Target, the C-terminal domain-containing protein of the chromosomal replication initiator DnaA family from a Desulfobacteraceae bacterium: MERRYQLEAMGYDFNTIVERISRIFKIAVKYILSPGKQPERVTARSVLAYWAVRELGISGTNIGKRLRISQSAVSRAVQRGEQLVSEHRLFLYDTRNA

Starting nanobody: QVQLVESGGGLVQAGGSLRLSCAASGRTSRISSAGWFRQAPGKERESVAAILLPMGFTHYADSVKGRFTISRDNSKNTVYLQMNSLKPEDTAVYYCAARGEFDLSLDGPWDYWGQGTQVTVSS

Folding the sequences together gives this model.
């Protein structure tokens, strides 16, 4: 079973990952969903773009509309987000039991 | 195993400043966030500030926002708390804490704790 279908079955969608990112970075949801230059917001939006596109399978066009950025900006954000998630071992599913 | 040692506490007059340090040793590559907590006599321990060590992003309790600054020097495995405009109500034992989670929230469990350093602010 593809990972995005497993996540959907567990109840993950765009809104739940936005809420998780809001908790991780202590940024209100409205600031994650709007453009901004602050490093914290740029970082949070990059992780969001990566999880939405690569884990949930949401199209880059859809994410560009939701974040109000171009498709090329989405592509760059997905790349940054992938590096951040890998480097810091961020998990979309926030309850990882050993 | 991570060990945390606080230093820099002491007696200071109201309106003064202090800088606390928290030196980490051991398997420090396993920690991703750090924080400062404090406990005044007869009160519950309360959160003060948190930092994401790789990026330096910070979060503060409302009572210290604008007066206290958390920072870090990753090359020294040390976290700092710069405390300015100190008030008598800032008097407490200050504790450094660290954890493996990449998370700025002040809630949840913290894996490693120091023994604390006393800060006393006289009026």
């Amino acid at each position: 079973m593809e990972r995005r279908y497993q996540l959907e079955a567990m109840g993950y969608d765009f809104n739940t990952i936005v809420e998780r990112i809001s908790r991780i970075f202590k940024i209100a949801v409205k600031y994650i969903l709007s453009p901004g230059k602050q490093p914290e917001r740029v970082t949070a939006r990059s992780v969001l773009a990566y999880w939405a596109v690569r884990e949930l399978g949401i199209s880059g066009t859809n994410i560009g509309k939701r974040l109000r950025i171009s498709q090329s900006a989405v592509s760059r954000a997905v790349q940054r987000g992938e590096q951040l998630v890998s480097e810091h071992r961020l998990f979309l599913y926030d309850t990882r039991n050993a | 195993q991570v060990q945390l040692v606080e230093s820099g506490g002491g007696l200071v007059q109201a309106g003064g400043s202090l800088r606390l340090s928290c030196a980490a040793s051991g398997r420090t590559s396993r920690i991703s966030s750090a924080g400062w907590f404090r406990q005044a006599p007869g009160k519950e321990r309360e959160s003060v500030a948190a930092i994401l060590l790789p990026m330096g992003f910070t979060h503060y309790a409302d009572s210290v926002k604008g007066r206290f600054t958390i920072s870090r020097d990753n090359s020294k495995n040390t976290v700092y708390l710069q405390m300015n405009s100190l008030k008598p109500e800032d008097t407490a034992v200050y504790y450094c804490a660290a954890r493996g989670e990449f998370d700025l929230s002040l809630d949840g469990p913290w894996d490693y704790w120091g023994q604390g350093t006393q800060v006393t602010v006289s009026s």

The site centres on a helical stretch of the target that carries Ile24 and Phe25, with Lys26 in the adjoining loop. The nanobody's CDR2 lays Leu52 and Phe57 against Phe25, and Phe57 also reaches the target's Pro39, Glu40 and Thr43. In the same binder loop, Pro54 meets His88, Met55 meets Thr43 and His59 meets Lys26. From CDR3, Phe102 rests against the target's Ile24, Phe25, His88 and Leu90, while Leu104 covers Phe25 and Lys26 and forms a main-chain hydrogen bond with Ile24.

Residues are numbered sequentially along each chain, not by an antibody scheme. Every structure and outcome here comes from computational prediction, and none has been tested by experiment. Each round alters the running best, initially the starting nanobody, and is judged against it.

The first round pairs Ser29Asp in CDR1 with Phe57Tyr in CDR2, and is expected to reduce affinity. Ser29 has no lasting contact with the target, whereas Phe57 lies against Phe25, Pro39, Glu40 and Thr43. Tyrosine adds a hydroxyl that would need room and a polar partner there. The variant cannot be placed reliably on the target, however, and either swap could be responsible.

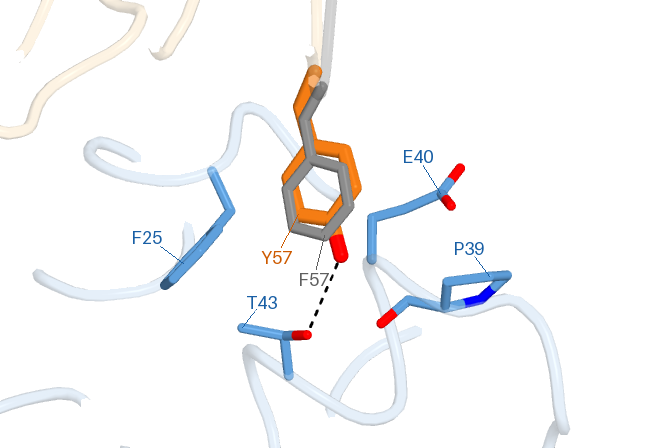
Phe57Tyr beside the target's Phe25, Pro39, Glu40 and Thr43, with the old side chain gray, the new one orange and target residues blue. Only one of the repeated predictions is pictured each time, with dashes for its possible hydrogen bonds; only those that persist from model to model count as bonds in the text.

Phe102Trp and Ser105Tyr, both in CDR3, are together expected to lower affinity. Phe102 sits among the target's Ile24, Phe25, His88 and Leu90, while Ser105 only grazes Arg23 and Lys26. Both replacements are bulkier, so crowding is a plausible cause, but no dependable bound structure emerges to show where.

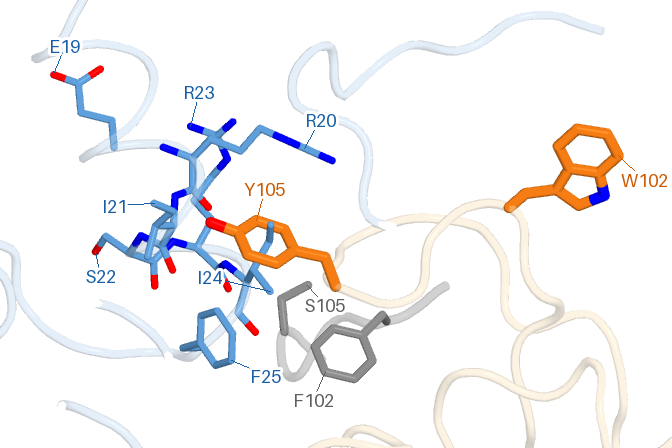
Phe102Trp and Ser105Tyr laid onto the earlier design's pose, with target residues Glu19 through Phe25.

Gly108Arg, in CDR3, is expected to enhance affinity. The glycine has no persistent contact, but the long arginine side chain reaches the target's Asp94 and forms a salt bridge. The binder's Ser105 also gains a hydrogen bond to the backbone of Arg23. These gains appear to outweigh the cost of bringing a positive charge near the target's Arg96, and the variant becomes the running best.

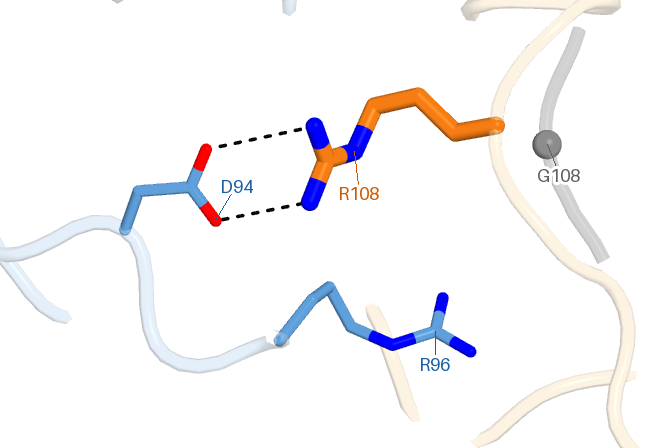
Gly108Arg with the target's Asp94 and Arg96.

With Pro109Gln, at the next position, affinity is expected to fall sharply. Pro109 rests on the target's Arg96 and hydrogen-bonds to it through its backbone, while the glutamine variant has no trustworthy pose. Glutamine could offer the same backbone carbonyl, so the likelier loss is the proline ring, which both supplies a packing surface and restrains the loop. Proline stays.

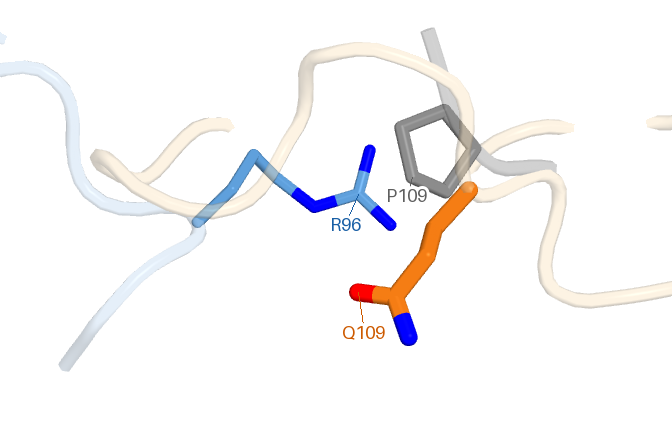
Pro109Gln laid onto the earlier design's pose, next to the target's Arg96.

The next round combines Phe57Tyr with Pro109Arg, and a large reduction in affinity is expected. The swaps disturb both the ring that covers the target's Phe25 and the proline that meets Arg96, and no convincing complex results. Arginine at 109 would remove the proline ring again and could repel Arg96. That might suffice, so the effect of Tyr57 alone remains unknown.

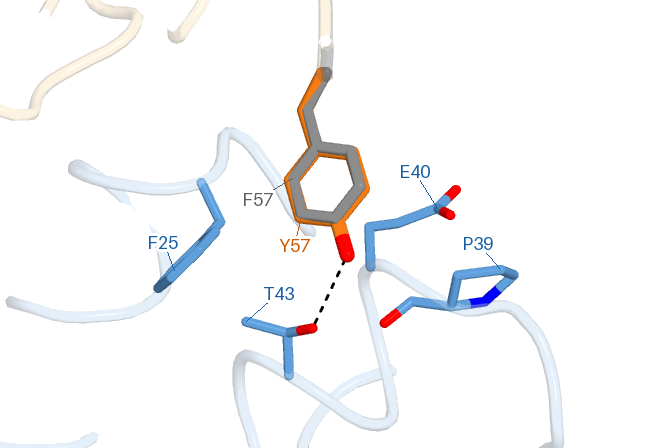
Phe57Tyr among the target's Phe25, Pro39, Glu40 and Thr43.

Ser29Asp together with Leu104Tyr is expected to reduce affinity greatly. In the running best, Ser29 just brushes the target's Arg89, while Leu104 lies on Phe25 and Lys26 and bonds to the backbone of Ile24. A broad phenolic ring may fit poorly where leucine sits, but the variant's position on the target is uncertain and the two effects cannot be separated.

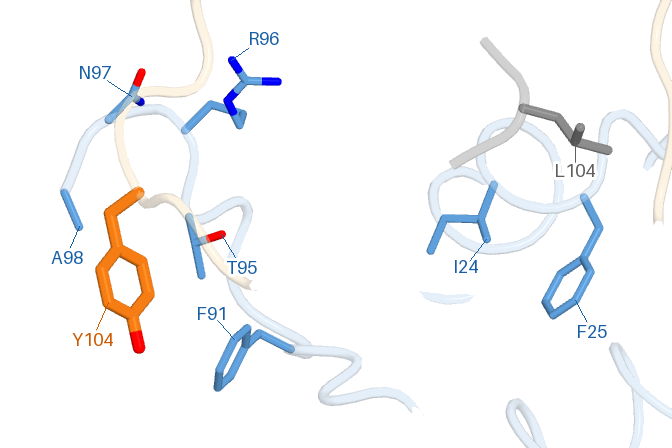
Leu104Tyr laid onto the earlier design's pose, with target residues including Ile24, Phe25, Phe91 and Arg96.

For Ser105Asp, the expected result is enhanced affinity. Serine's hydrogen bond to the backbone of the target's Arg23 gives way to a salt bridge with that residue, a natural use for a short acidic side chain beside an arginine. The rest of the binder adjusts: Phe102 gains a main-chain hydrogen bond with Arg89 and leaves Ile24, and Met55 loses contact with Thr43. The charge pair probably contributes to the net gain, and Asp105 joins Arg108 in the running best.

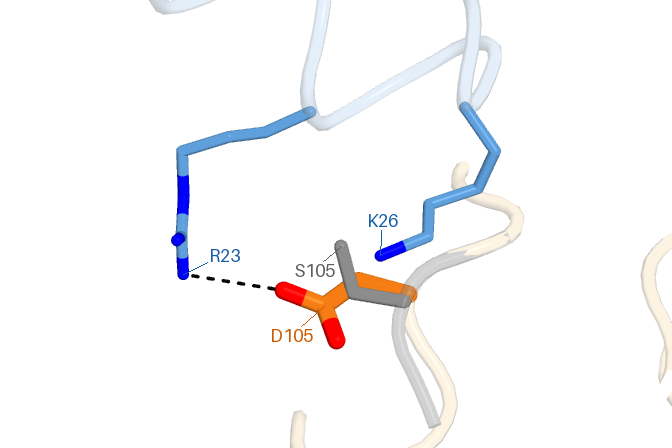
Ser105Asp with the target's Arg23 and Lys26.

Phe57Val, made alone, is expected to cut affinity steeply. Valine is hydrophobic too, but it is probably too short to span the surface from the target's Phe25 to Pro39, Glu40 and Thr43, and the variant finds no reliable pose. With tyrosine also unfavorable in both its pairings, the position seems to suit a large, wholly nonpolar ring.

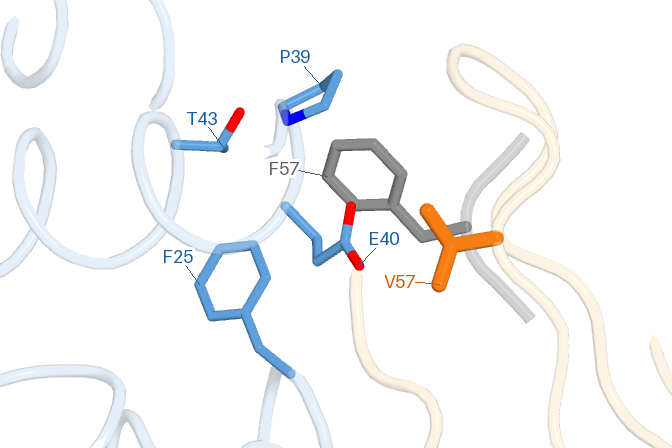
Phe57Val with the target's Phe25, Pro39, Glu40 and Thr43.

A severe loss of affinity is expected from Leu104Pro. Leucine engages the target through both its side chain, on Phe25 and Lys26, and its backbone, at Ile24. Proline shortens the side chain, removes the amide hydrogen and restricts the backbone, so it could upset both interactions. No credible bound arrangement remains to distinguish these explanations.

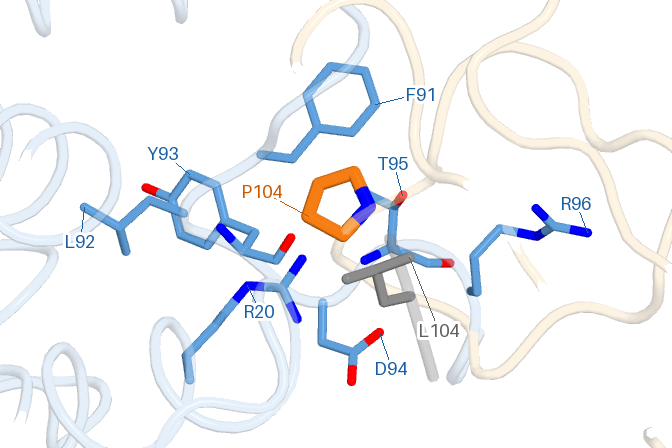
Leu104Pro laid onto the earlier design's pose, with the target's Arg20 and Phe91 through Arg96.

Phe102Tyr is expected to reduce affinity markedly. Phe102 now nestles against the target's Phe25, His88 and Leu90, with its backbone bonded to Arg89. Adding just a hydroxyl leaves the complex without a dependable pose. This suggests a snug, mostly nonpolar recess with little room for extra bulk or a polar group, which would also fit the earlier result involving tryptophan.

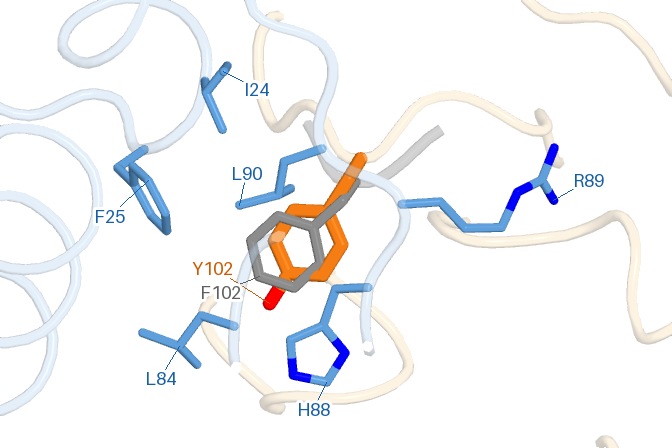
Phe102Tyr with the target's Ile24, Phe25, Leu84, His88, Arg89 and Leu90.

Ser32Glu in CDR1 and Trp110Phe in CDR3 are jointly expected to enhance affinity greatly. Ser32 hardly reaches the target's Arg89, whereas the longer glutamate lies against His88 and hydrogen-bonds to it. Neither residue at 110 holds a steady target contact, and Phe102 loses its backbone bond with Arg89. Glu32 offers the visible explanation, but Phe110 could help by reshaping the loop, so the credit belongs to the pair. Both enter the running best.

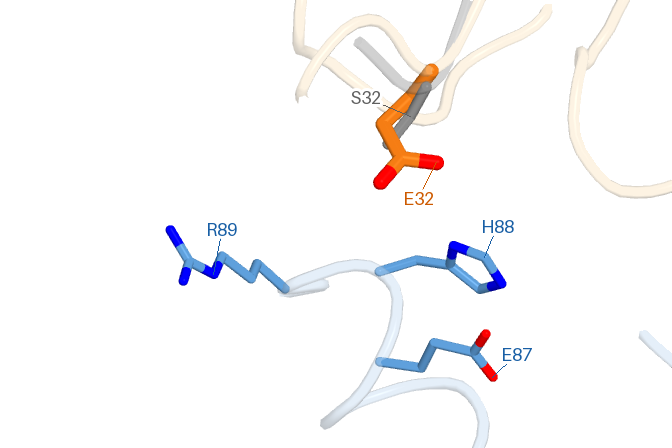
Ser32Glu beside the target's Glu87, His88 and Arg89.

When Arg30Asp in CDR1 accompanies Asp103Pro in CDR3, affinity is expected to drop substantially. Arg30 sits near the like-charged Arg89 of the target, but aspartate gains no stable contact in its place. Asp103 lies against Ile24, while proline only skims Lys26, and the nanobody adopts a different pose. A proline between Phe102 and Leu104 may distort this part of the loop, though its effect is not isolated.

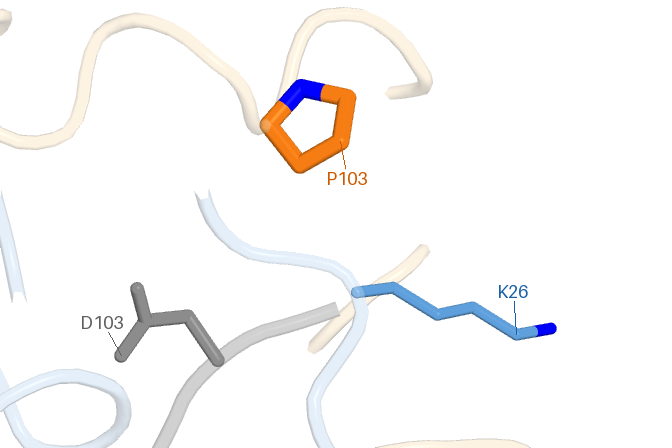
Asp103Pro near the target's Lys26, with the old binder laid onto the new pose.

Pro54Lys, in CDR2, is expected to leave affinity about the same. Lysine rests on the target's His88 as proline does, presumably through the hydrocarbon part of its side chain. The binder's Met55 picks up Leu84 and Phe102 regains Ile24, without a clear net benefit. The position appears tolerant, and the running best keeps its proline.

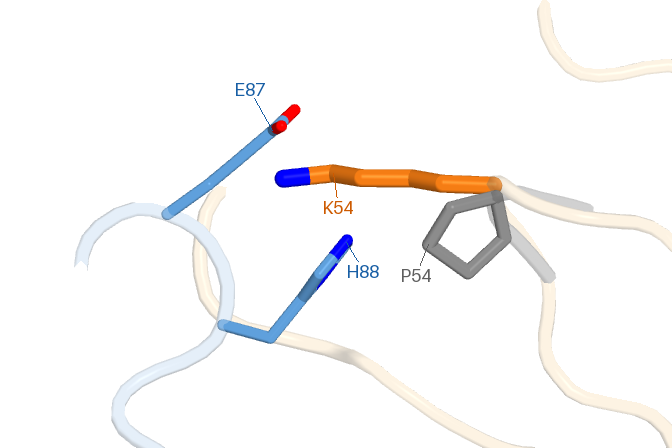
Pro54Lys with the target's Glu87 and His88.

Arg30Glu with Leu104Ile brings a large expected reduction in affinity. Glutamate makes only glancing contact with the target's Arg89, while isoleucine preserves leucine's packing on Phe25 and Lys26 and its backbone bond to Ile24. These contacts do not explain so large a loss. Both acidic replacements of Arg30 fare badly despite removing an apparent repulsion, but each comes with a second swap that could be the cause.

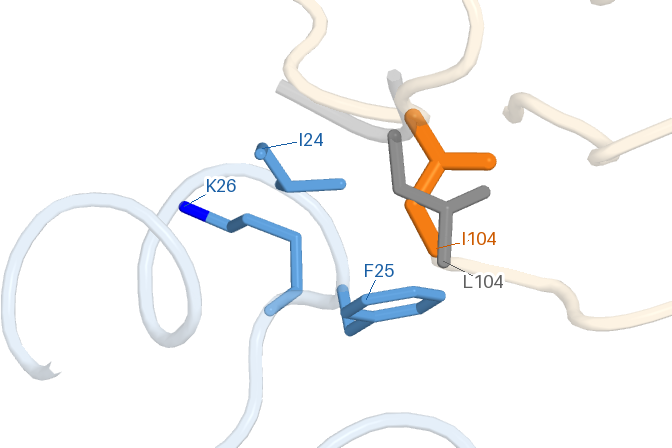
Leu104Ile against the target's Ile24, Phe25 and Lys26.

Gly100Pro, in CDR3, is expected to enhance affinity. Glycine makes no regular contact, and proline only lightly touches the target's Arg96. The binder's Arg108 is no longer close to that like charge, while Pro109 loses its backbone hydrogen bond to it. Reduced repulsion and a stiffer loop may together account for the gain, and the swap is carried into the running best.

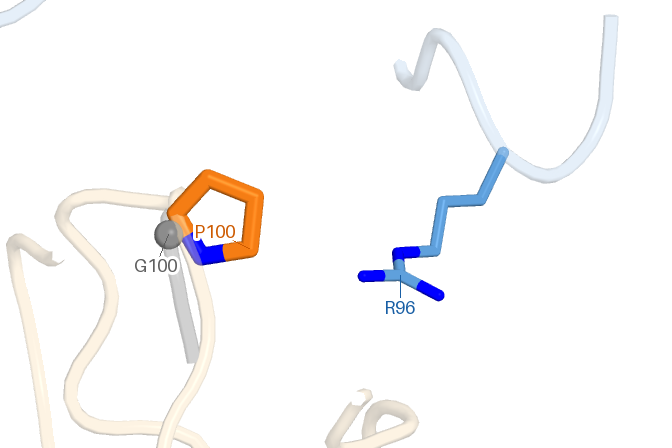
Gly100Pro next to the target's Arg96.

Leu52Arg, in CDR2, is expected to reduce affinity drastically. Leucine lies against the target's Phe25, and the arginine variant yields no reliable complex. A long, charged side chain is probably hard to accommodate in this hydrophobic cluster, so leucine is retained.

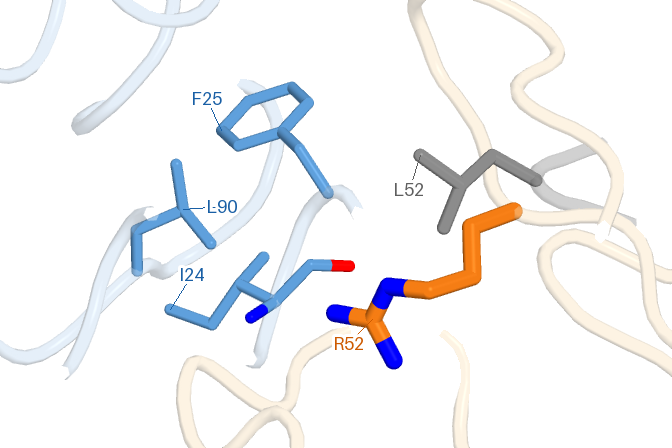
Leu52Arg laid onto the earlier design's pose, with the target's Ile24, Phe25 and Leu90.

The best design overall carries Ser32Glu, Gly100Pro, Ser105Asp, Gly108Arg and Trp110Phe. Its interface is modelled with confidence, and its predicted affinity is far higher than that of the starting nanobody.

Final sequence: QVQLVESGGGLVQAGGSLRLSCAASGRTSRIESAGWFRQAPGKERESVAAILLPMGFTHYADSVKGRFTISRDNSKNTVYLQMNSLKPEDTAVYYCAARPEFDLDLDRPFDYWGQGTQVTVSS

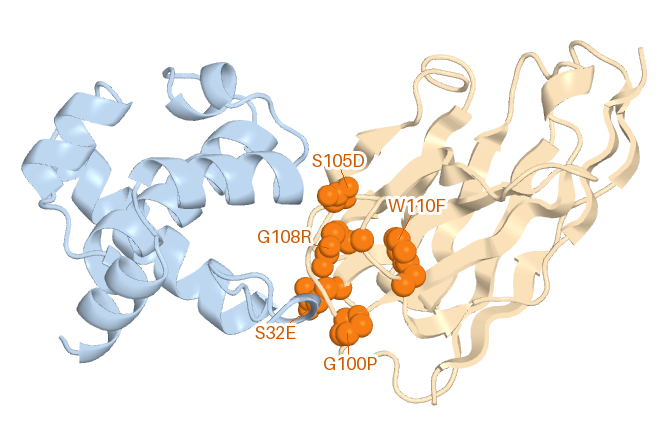
The whole final complex, with the target pale blue, the binder pale orange and the side chains that differ from the start as orange spheres.

The predictions favor a binder that keeps a closely fitted hydrophobic core around the target's Phe25. That means leucine at 52, phenylalanine at 57 reaching toward Pro39 and Thr43, phenylalanine at 102 against His88 and Leu90, and leucine at 104 with its backbone bonded to Ile24. Proline is preferred at 109, where it packs on Arg96, although its backbone hydrogen bond appears dispensable.

Around that core, the predictions favor complementary polar side chains. The binder's Arg108 pairs with the target's Asp94, Glu101 and Asp111 pair with Arg96, and Glu32, introduced alongside Phe110, hydrogen-bonds to His88. Aspartate is favored at 105, though its salt bridge to Arg23 is not among the final design's contacts. Proline suits position 100, and 54 accepts either proline or lysine.

The swaps to avoid, on these predictions, are those that put charge at 52, shrink 57, add a hydroxyl at 102, put proline at 104 or take it from 109. Acidic residues at 29 and 30 and proline at 103 also find no support, though they are tested only in pairs. The expected gains come from positions that start with little or no target contact, with the core side chains left as they are.